# Editing a nanobody against a flavodoxin-like domain

A leucine lies on the face of a helix in this target, offering a greasy patch in a neighbourhood full of charged side chains. The target is a flavodoxin-like domain-containing protein from Bacillota, possibly just one domain of it, and the binder is a 119-residue nanobody.

Target: MEHDINLNIHYTAPKEVWEKIDTVYLSMPYWAGDKNGPRWMGKDIDLWASVEPSGIQIAGTMPNDIWEGWYALLKKRLTEVLGYEIGEPEEGYDFKYFD

Starting nanobody: QWQLVESGGGLVQAGGSLRLSCTASGFTVSDYIMGWYRQTAGNEREWVAFILSEGDKIYADSVKGRFTISRDNAKNTVYLQMNSLKPEDTAVYYCATIDLRQGSLQLYWGQGTPVTVSS

Co-folded model of the target and the binder:
Amino acid sequence: MEHDINLNIHYTAPKEVWEKIDTVYLSMPYWAGDKNGPRWMGKDIDLWASVEPSGIQIAGTMPNDIWEGWYALLKKRLTEVLGYEIGEPEEGYDFKYFD
Amino acid sequence: QWQLVESGGGLVQAGGSLRLSCTASGFTVSDYIMGWYRQTAGNEREWVAFILSEGDKIYADSVKGRFTISRDNAKNTVYLQMNSLKPEDTAVYYCATIDLRQGSLQLYWGQGTPVTVSS
């Protein structure tokens, strides 16, 4: 049950935007710290986030039935704090550029 | 040295209200992201609310419309106003701060203040 997605959040976002993203990361179930980048861990759960030119990446393993709720919640919370609809560019969600 | 002290917890009937306080020392609350978590016995701490340094607020779905996070910068204090309380809100409530300026996410916790909501 591997996942590997990118979200329409561009790496050029300013520091205040990253502060909002970080609060969402911390708010999510299974938060396990960020010693080697943001991480969520539990039974059969090992997810991580990274910053990529193609958008923020969320990747790792999670049972699909848990993933559906967790991923929907992640996108909802990011949309709330960032003020534009967050989703996968491959599904037609446009990046917002801050310059 | 940073310190967070929670107060205001107690026993309350379902439908009632409580206001929790978190007084910080060693740093200015408006410079940091402040928040509340809660924990029931045998479970992980659960996020409740954050107030961002610019003043924006976000809430867990289970408390939206019932809880309000706020701060008083003159008193260096963050509040959680809890209304329409339910037995499911019974937990130890922890104030937390996030220091994003030190290169990694670090949560600093208070001692916790217990809240019991009886039916």
């Amino acid at each position: 049950m591997e996942h590997d997605i990118n979200l329409n959040i561009h790496y050029t976002a300013p520091k205040e935007v990253w502060e909002k993203i970080d609060t969402v990361y911390l708010s999510m179930p299974y938060w396990a710290g960020d010693k080697n980048g943001p991480r969520w861990m539990g039974k059969d759960i090992d997810l991580w986030a990274s910053v990529e030119p193609s958008g923020i990446q969320i990747a790792g393993t999670m049972p699909n039935d848990i993933w559906e709720g967790w991923y929907a919640l992640l996108k909802k919370r990011l949309t709330e704090v960032l003020g534009y609809e967050i989703g996968e560019p491959e599904e037609g969600y446009d990046f917002k550029y801050f310059d | 040295q940073w310190q967070l002290v929670e107060s205001g917890g107690g026993l309350v009937q379902a439908g009632g209200s409580l206001r929790l306080s978190c007084t910080a020392s060693g740093f200015t609350v408006s410079d940091y992201i402040m928040g509340w978590y809660r924990q029931t016995a045998g479970n992980e701490r659960e996020w409740v609310a954050f107030i961002l340094s610019e003043g924006d607020k976000i809430y867990a779905d289970s408390v939206k419309g019932r809880f309000t996070i706020s701060r008083d910068n003159a008193k260096n204090t963050v509040y959680l106003q809890m209304n329409s309380l339910k037995p499911e809100d019974t937990a130890v409530y922890y104030c937390a701060t996030i220091d994003l300026r030190q290169g990694s996410l670090q949560l600093y916790w208070g001692q916790g203040t217990p809240v019991t909501v009886s039916s």

Nothing here is measured in a lab; structures and outcomes alike are computed predictions. Numbering runs sequentially along each chain, with no antibody scheme.

That leucine is the target's Leu26, and at the start the binder covers it with Phe50 from CDR2 and Ile98, Leu105 and Leu107 from CDR3. CDR2 also meets the target's Lys20 and Thr23, while the framework reaches a second helix bearing Lys76, Arg77 and Glu80. Every edit is made in the binder, on the best design so far, the incumbent.

## Isoleucine 33 to valine, serine 104 to glycine, leucine 105 to arginine

The predicted verdict on this trio is a loss. In the incumbent, Ile33 rests on the target's Thr23, Ser104 grazes its Asp34, and Leu105 lies among its Asp22, Leu26, Trp31 and Asp34. The variant cannot be placed reliably, so no single edit can be blamed.

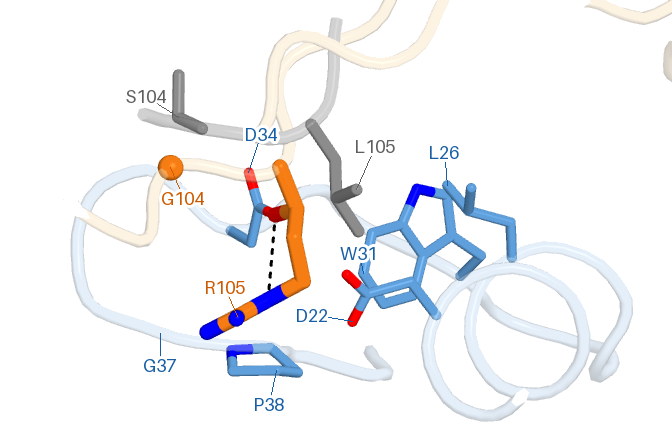
Leucine 105 to arginine and serine 104 to glycine, with old side chains gray, new ones orange, and target residues including Asp22, Leu26 and Asp34 blue. In every panel, a dashed line is a polar contact in that particular model; only those that persist from model to model count as bonds in the text.

## Isoleucine 58 to leucine

With leucine at 58, predicted engagement with the target stays about level. Either isomer sits against the target's Val81, and the binder's Phe50 picks up the target's Ser27 to no evident benefit. The starting design stays.

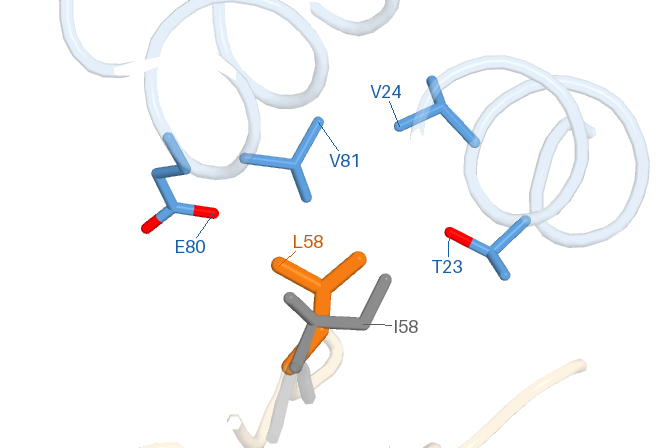
Isoleucine 58 to leucine beside the target's Thr23, Val24, Glu80 and Val81.

## Glutamate 54 to aspartate, isoleucine 58 to leucine, leucine 105 to arginine

Predicted affinity is higher than the incumbent's, and all three edits carry forward. Arg105 still covers the target's Leu26 and Trp31, reaches Pro38, and forms a salt bridge with Asp22. Arginine plausibly suits this spot because its stem can pack while its tip meets an acid. The shorter Asp54 no longer crowds the target's like-charged Glu19, which may also help, but the contributions cannot be separated.

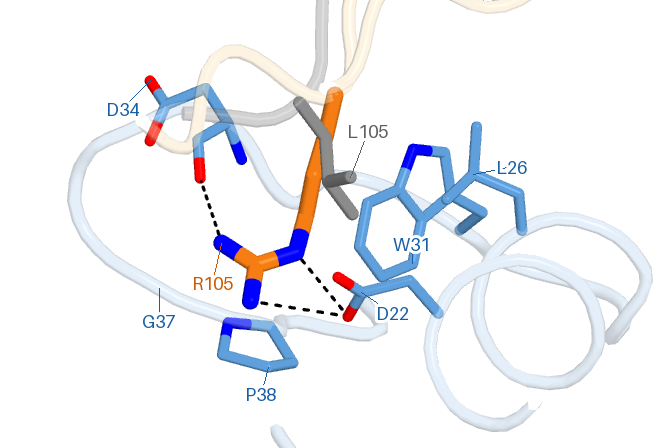
Leucine 105 to arginine among the target's Asp22, Leu26, Trp31, Asp34 and Pro38.

## Glycine 103 to tyrosine

Tyrosine at 103 weakens predicted binding and is dropped. Gly103 only brushes the target's Asp34 and Lys35, and the variant has no trustworthy pose. Perhaps the ring lacks room, or the loop needs a backbone shape that glycine adopts easily.

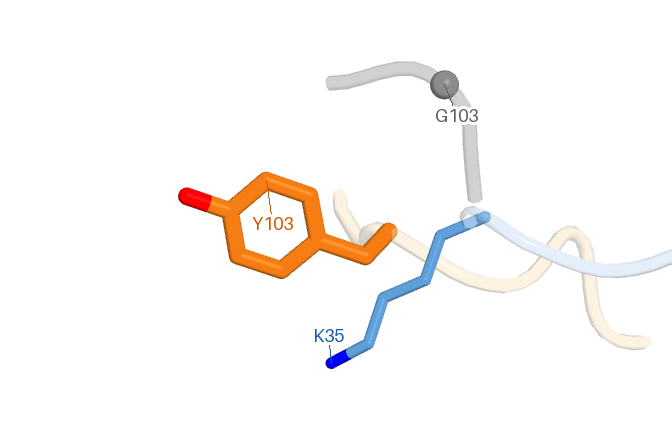
Glycine 103 to tyrosine, laid onto the earlier design's pose, near the target's Lys35.

## Leucine 107 to threonine

As far as modelled binding goes, threonine at 107 is severely detrimental. Leu107 lies against the target's Leu26, and without it no convincing complex emerges. A shorter, partly polar side chain probably leaves that hydrophobic patch poorly covered, so leucine stays.

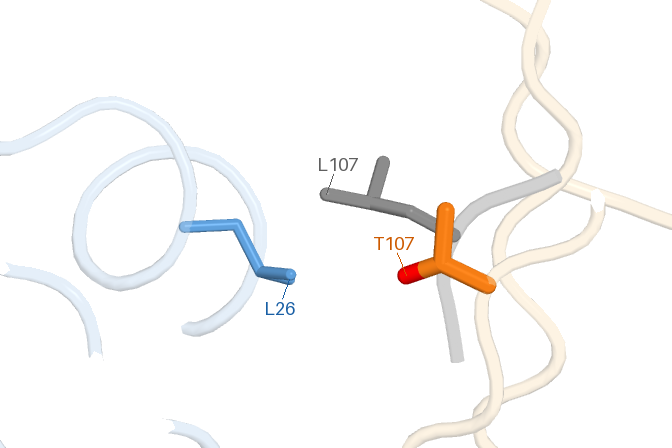
Leucine 107 to threonine opposite the target's Leu26.

## Leucine 52 to histidine, aspartate 56 to threonine, lysine 57 to threonine

The computed verdict is a gain, and this design becomes the incumbent. His52 keeps leucine's packing on the target's Lys20 and Thr23 and adds a hydrogen bond to Thr23. Thr56 trades a salt bridge with Lys20 for a hydrogen bond and packs on Lys20 and Val81, while position 57 makes no lasting contact either way.

Nearby, Leu58 spreads onto the target's Val24 and Arg77, and Arg105 gains a salt bridge with its Asp34, although Asp61 loses one with its Lys76. The credit belongs to the edits as a group.

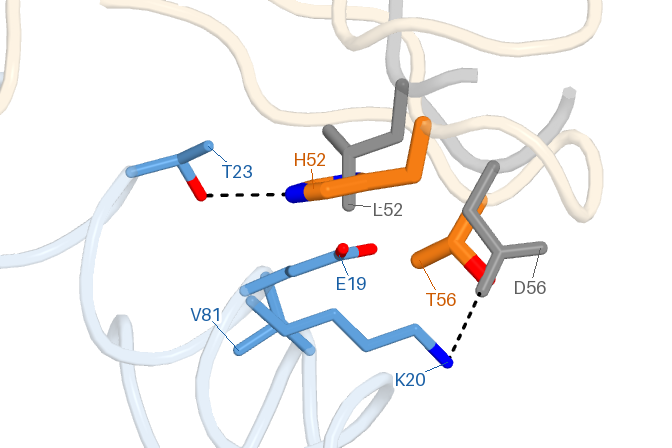
Leucine 52 to histidine and aspartate 56 to threonine with the target's Glu19, Lys20, Thr23 and Val81.

## Phenylalanine 50 to lysine, threonine 56 to isoleucine, leucine 58 to valine

This variant's engagement is predicted to fade sharply, with no dependable pose. Phe50 covers the target's Thr23 and Leu26, where lysine would probably bury a charge. Isoleucine lacks the hydroxyl that Thr56 can offer the target's Lys20, and valine may be too short to span its Val24, Arg77 and Val81. Any of these could contribute.

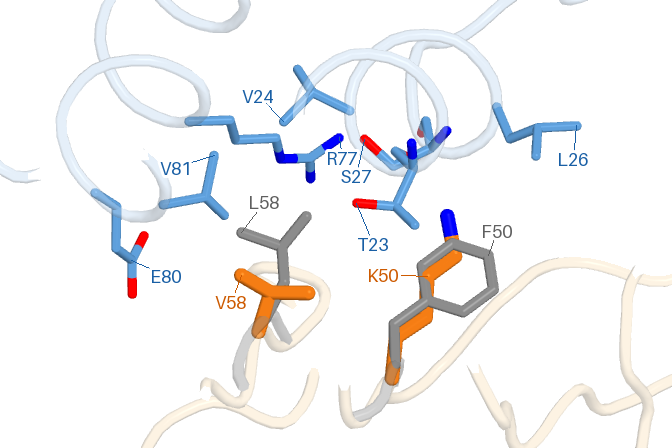
Phenylalanine 50 to lysine and leucine 58 to valine, laid onto the earlier pose, with the target's Thr23, Val24, Leu26, Arg77 and Val81.

## Serine 104 to lysine

With lysine at 104, expected affinity is similar, and the incumbent stands. Ser104 skims the target's Asp34, whereas Lys104 makes a backbone-to-backbone hydrogen bond with its Lys35. Meanwhile Arg105 loses its packing and salt bridge with Asp34, so the changes may cancel.

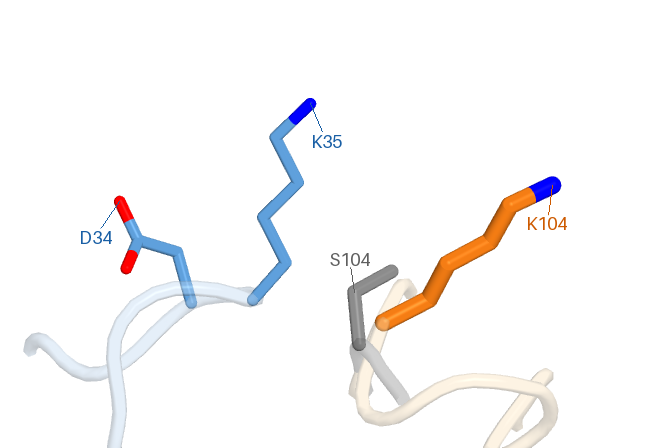
Serine 104 to lysine beside the target's Asp34 and Lys35.

## Phenylalanine 50 to leucine, aspartate 54 to proline, glycine 103 to alanine

Together these edits greatly weaken predicted binding and leave the pose uncertain. They remove the ring over the target's Thr23 and Leu26, along with the salt bridge that Asp54 now makes with its Lys20. Proline and alanine also restrict their loops, so packing, charge or backbone shape could be responsible.

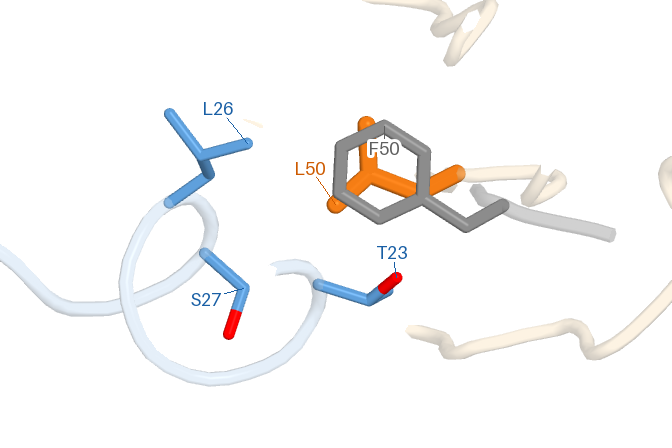
Phenylalanine 50 to leucine against the target's Thr23, Leu26 and Ser27.

## Isoleucine 33 to asparagine, phenylalanine 50 to alanine, tyrosine 59 to phenylalanine

For computed binding, this combination is highly detrimental. In the incumbent, Ile33 packs on the target's Glu19 and Thr23, Phe50 covers its Thr23 and Leu26, and Tyr59 only just reaches its Arg77. There is no reliable new pose, but stripping hydrophobic cover from Thr23 is a likely cause. Every design replacing Phe50 fares badly, though always alongside other edits.

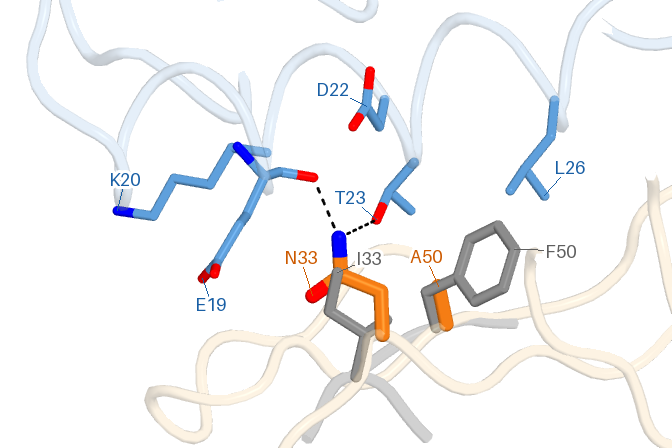
Isoleucine 33 to asparagine and phenylalanine 50 to alanine, with the target's Glu19, Thr23 and Leu26.

## Glutamine 102 to isoleucine

The predicted verdict on isoleucine at 102 is neutral. Neither side chain holds a steady contact with the target, which fits the indifference to polarity. Glutamine stays.

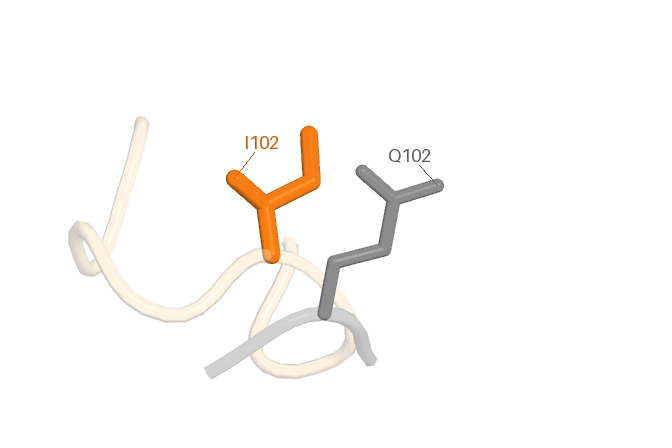
Glutamine 102 to isoleucine, with no target residue close enough to draw.

## Isoleucine 33 to valine

Engagement is predicted to intensify with valine at 33, and the edit is kept. Valine touches the same target residues, Glu19 and Thr23, while the binder's His52 newly reaches the target's Val81. Trimming one carbon may let the surfaces settle, though the contacts explain little. With Val33 and Arg105 both accepted, suspicion for the first design's loss shifts toward Gly104, albeit in a different background.

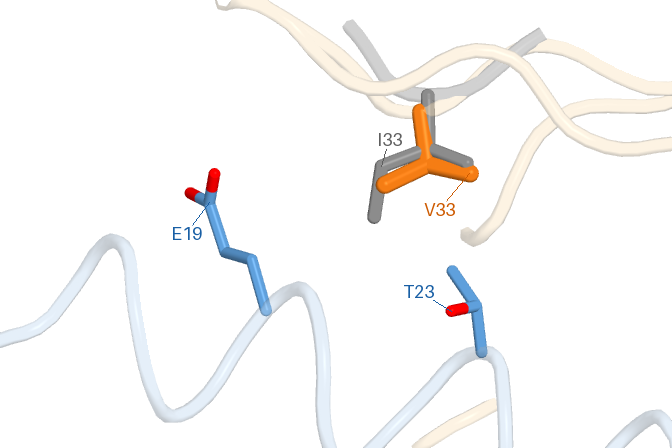
Isoleucine 33 to valine beside the target's Glu19 and Thr23.

## Serine 53 to glutamate

With glutamate at 53, predicted affinity is far lower than the incumbent's. Serine makes only glancing contact with the target's Glu19, but glutamate puts a negative charge beside it, so repulsion is the natural reading. His52 also loses the target's Val81, which Thr56 picks up, and Arg105 loses its backbone hydrogen bond to the target's Asp34.

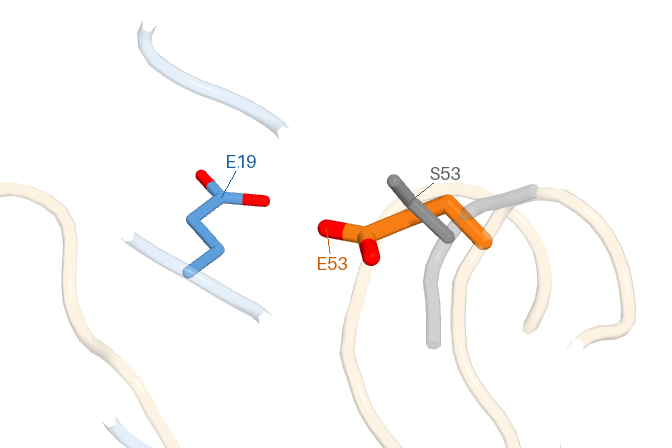
Serine 53 to glutamate next to the target's Glu19.

## Histidine 52 to phenylalanine, leucine 58 to lysine, serine 104 to glycine

These edits weaken modelled binding severely, and no credible pose remains. Phenylalanine cannot reproduce histidine's hydrogen bond to the target's Thr23. Lysine would bring positive charge to the target's Val24 and Val81, beside its Arg77, and glycine may loosen CDR3. Which matters most is unresolved.

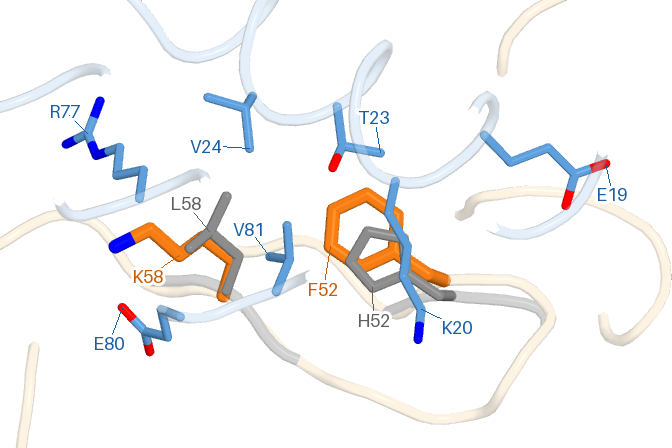
Leucine 58 to lysine and histidine 52 to phenylalanine, laid onto the earlier pose, with the target's Lys20, Thr23, Val24, Arg77 and Val81.

## Serine 53 to glutamate, tyrosine 59 to leucine, arginine 105 to glutamate

As for predicted binding, this set is strongly detrimental, and the binder cannot be placed with confidence. Arg105 pairs with the target's Asp22 and Asp34, both of which should repel glutamate, while Tyr59 merely grazes its Arg77. Since Glu53 is very costly alone, the damage cannot be pinned on the charge reversal.

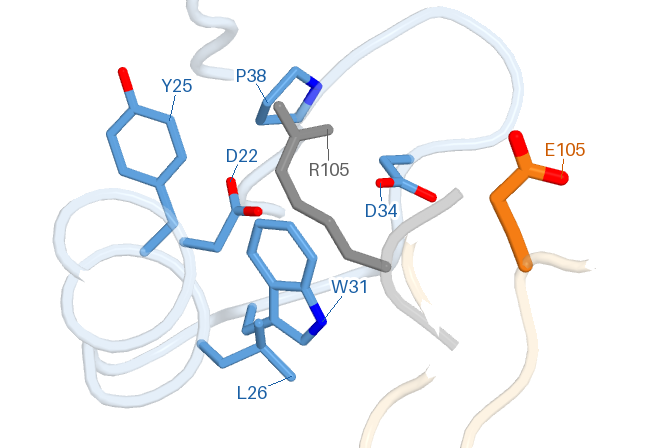
Arginine 105 to glutamate, laid onto the earlier pose, among the target's Asp22, Leu26, Trp31 and Asp34.

## Histidine 52 to leucine, glutamine 102 to glycine, serine 104 to arginine

The computed verdict is a large loss. Leu52 still packs on the target's Lys20 and Thr23 but gives up Val81 and the hydrogen bond to Thr23. Position 102 stays out of steady contact, and Arg104 only brushes the target's Asp34 and Lys35. Arg105 lets go of Asp34, so both CDR2 and CDR3 may share in the decline.

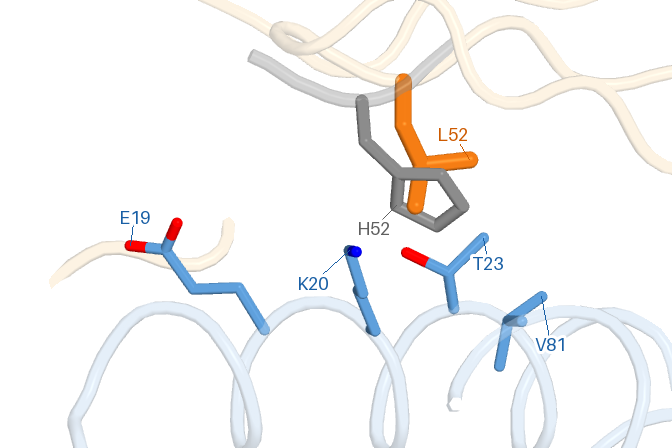
Histidine 52 to leucine with the target's Glu19, Lys20, Thr23 and Val81.

## Leucine 100 to tyrosine

Engagement is expected to strengthen with tyrosine at 100, and this design takes over as incumbent. Leucine hardly reaches the target's Asp22, whereas tyrosine packs on Glu19 and Asp22 and hydrogen-bonds to the latter. A longer side chain with a donor seems well matched to this acidic edge, even though Arg105 slips off the target's Trp31.

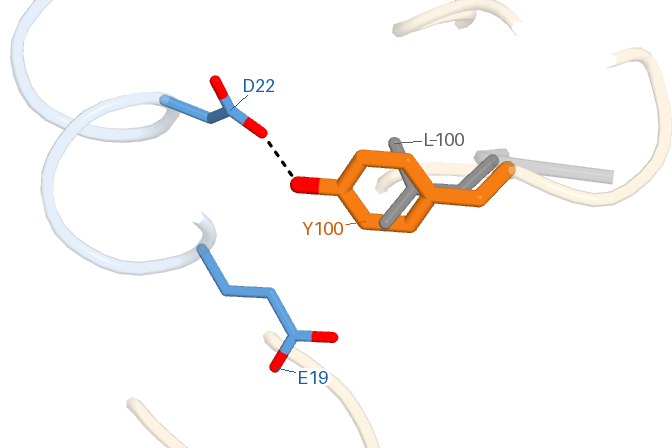
Leucine 100 to tyrosine beside the target's Glu19 and Asp22.

## Histidine 52 to tyrosine, serine 104 to lysine, arginine 105 to leucine

Predicted affinity falls far below the incumbent's. Tyr52 preserves histidine's contacts, hydrogen bond included, and Lys104, like serine, just grazes the target's Asp34. Leu105 still packs but cannot form the salt bridges with the target's Asp22 and Asp34, which is the likeliest explanation, though not an isolated one. Tyr100 also stops packing on Asp22, and Leu58 shifts from the target's Val24 to its Glu80.

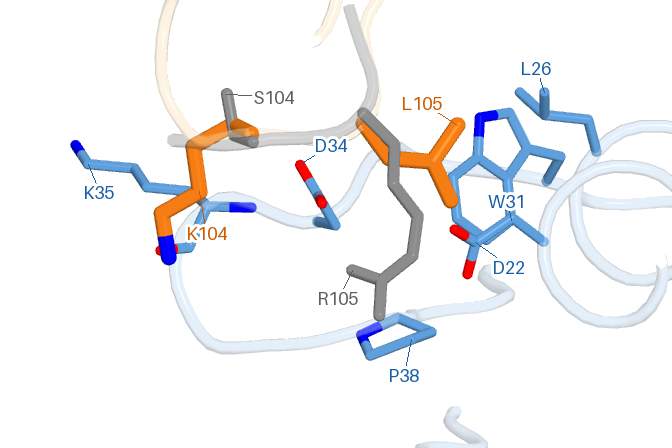
Arginine 105 to leucine and serine 104 to lysine, with the target's Asp22, Leu26, Asp34 and Lys35.

## The edits carried forward

The best design overall is the one that introduces Tyr100. It also carries Val33, His52, Asp54, Thr56, Thr57, Leu58 and Arg105. Its interface is modelled with confidence, and it is predicted to bind far better than the start.

Final nanobody: QWQLVESGGGLVQAGGSLRLSCTASGFTVSDYVMGWYRQTAGNEREWVAFIHSDGTTLYADSVKGRFTISRDNAKNTVYLQMNSLKPEDTAVYYCATIDYRQGSRQLYWGQGTPVTVSS

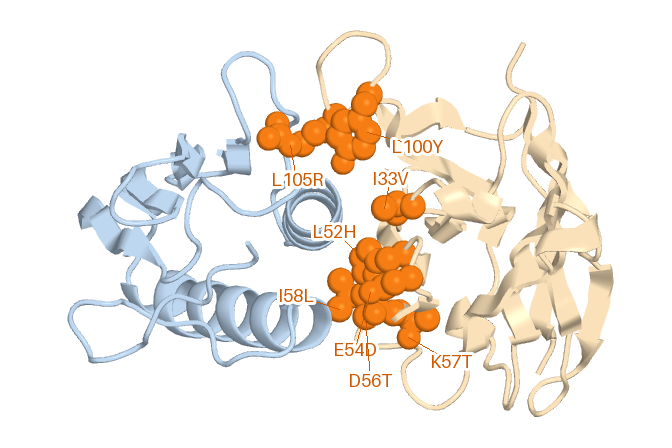
The whole final complex, target pale blue and binder pale orange, with side chains that differ from the start as orange spheres.

## What this target wants

The predictions favor a hydrophobic centre, with the binder's Phe50, Ile98 and Leu107 over the target's Leu26; Leu107 has the cleanest evidence. Around it, a compact Val33 meets the target's Thr23, and Leu58 spans its Val24, Arg77 and Val81. Framework Trp47 packs on the target's Ser27 and Arg77, and Lys64 pairs with its Glu80, though neither is tested by an edit.

At the rim, they favor side chains that pack while making a polar bond: arginine at 105 for the target's Asp22 and Asp34, tyrosine at 100 for its Asp22, and histidine at 52 for its Thr23. Aspartate at 54 supplies a partner for its Lys20.

They argue against an acid at 53 beside the target's Glu19, a small polar residue at 107, and bulk at 103. Less directly, they warn against replacing Phe50 or Arg105, putting charge at 58, or using glycine at 104.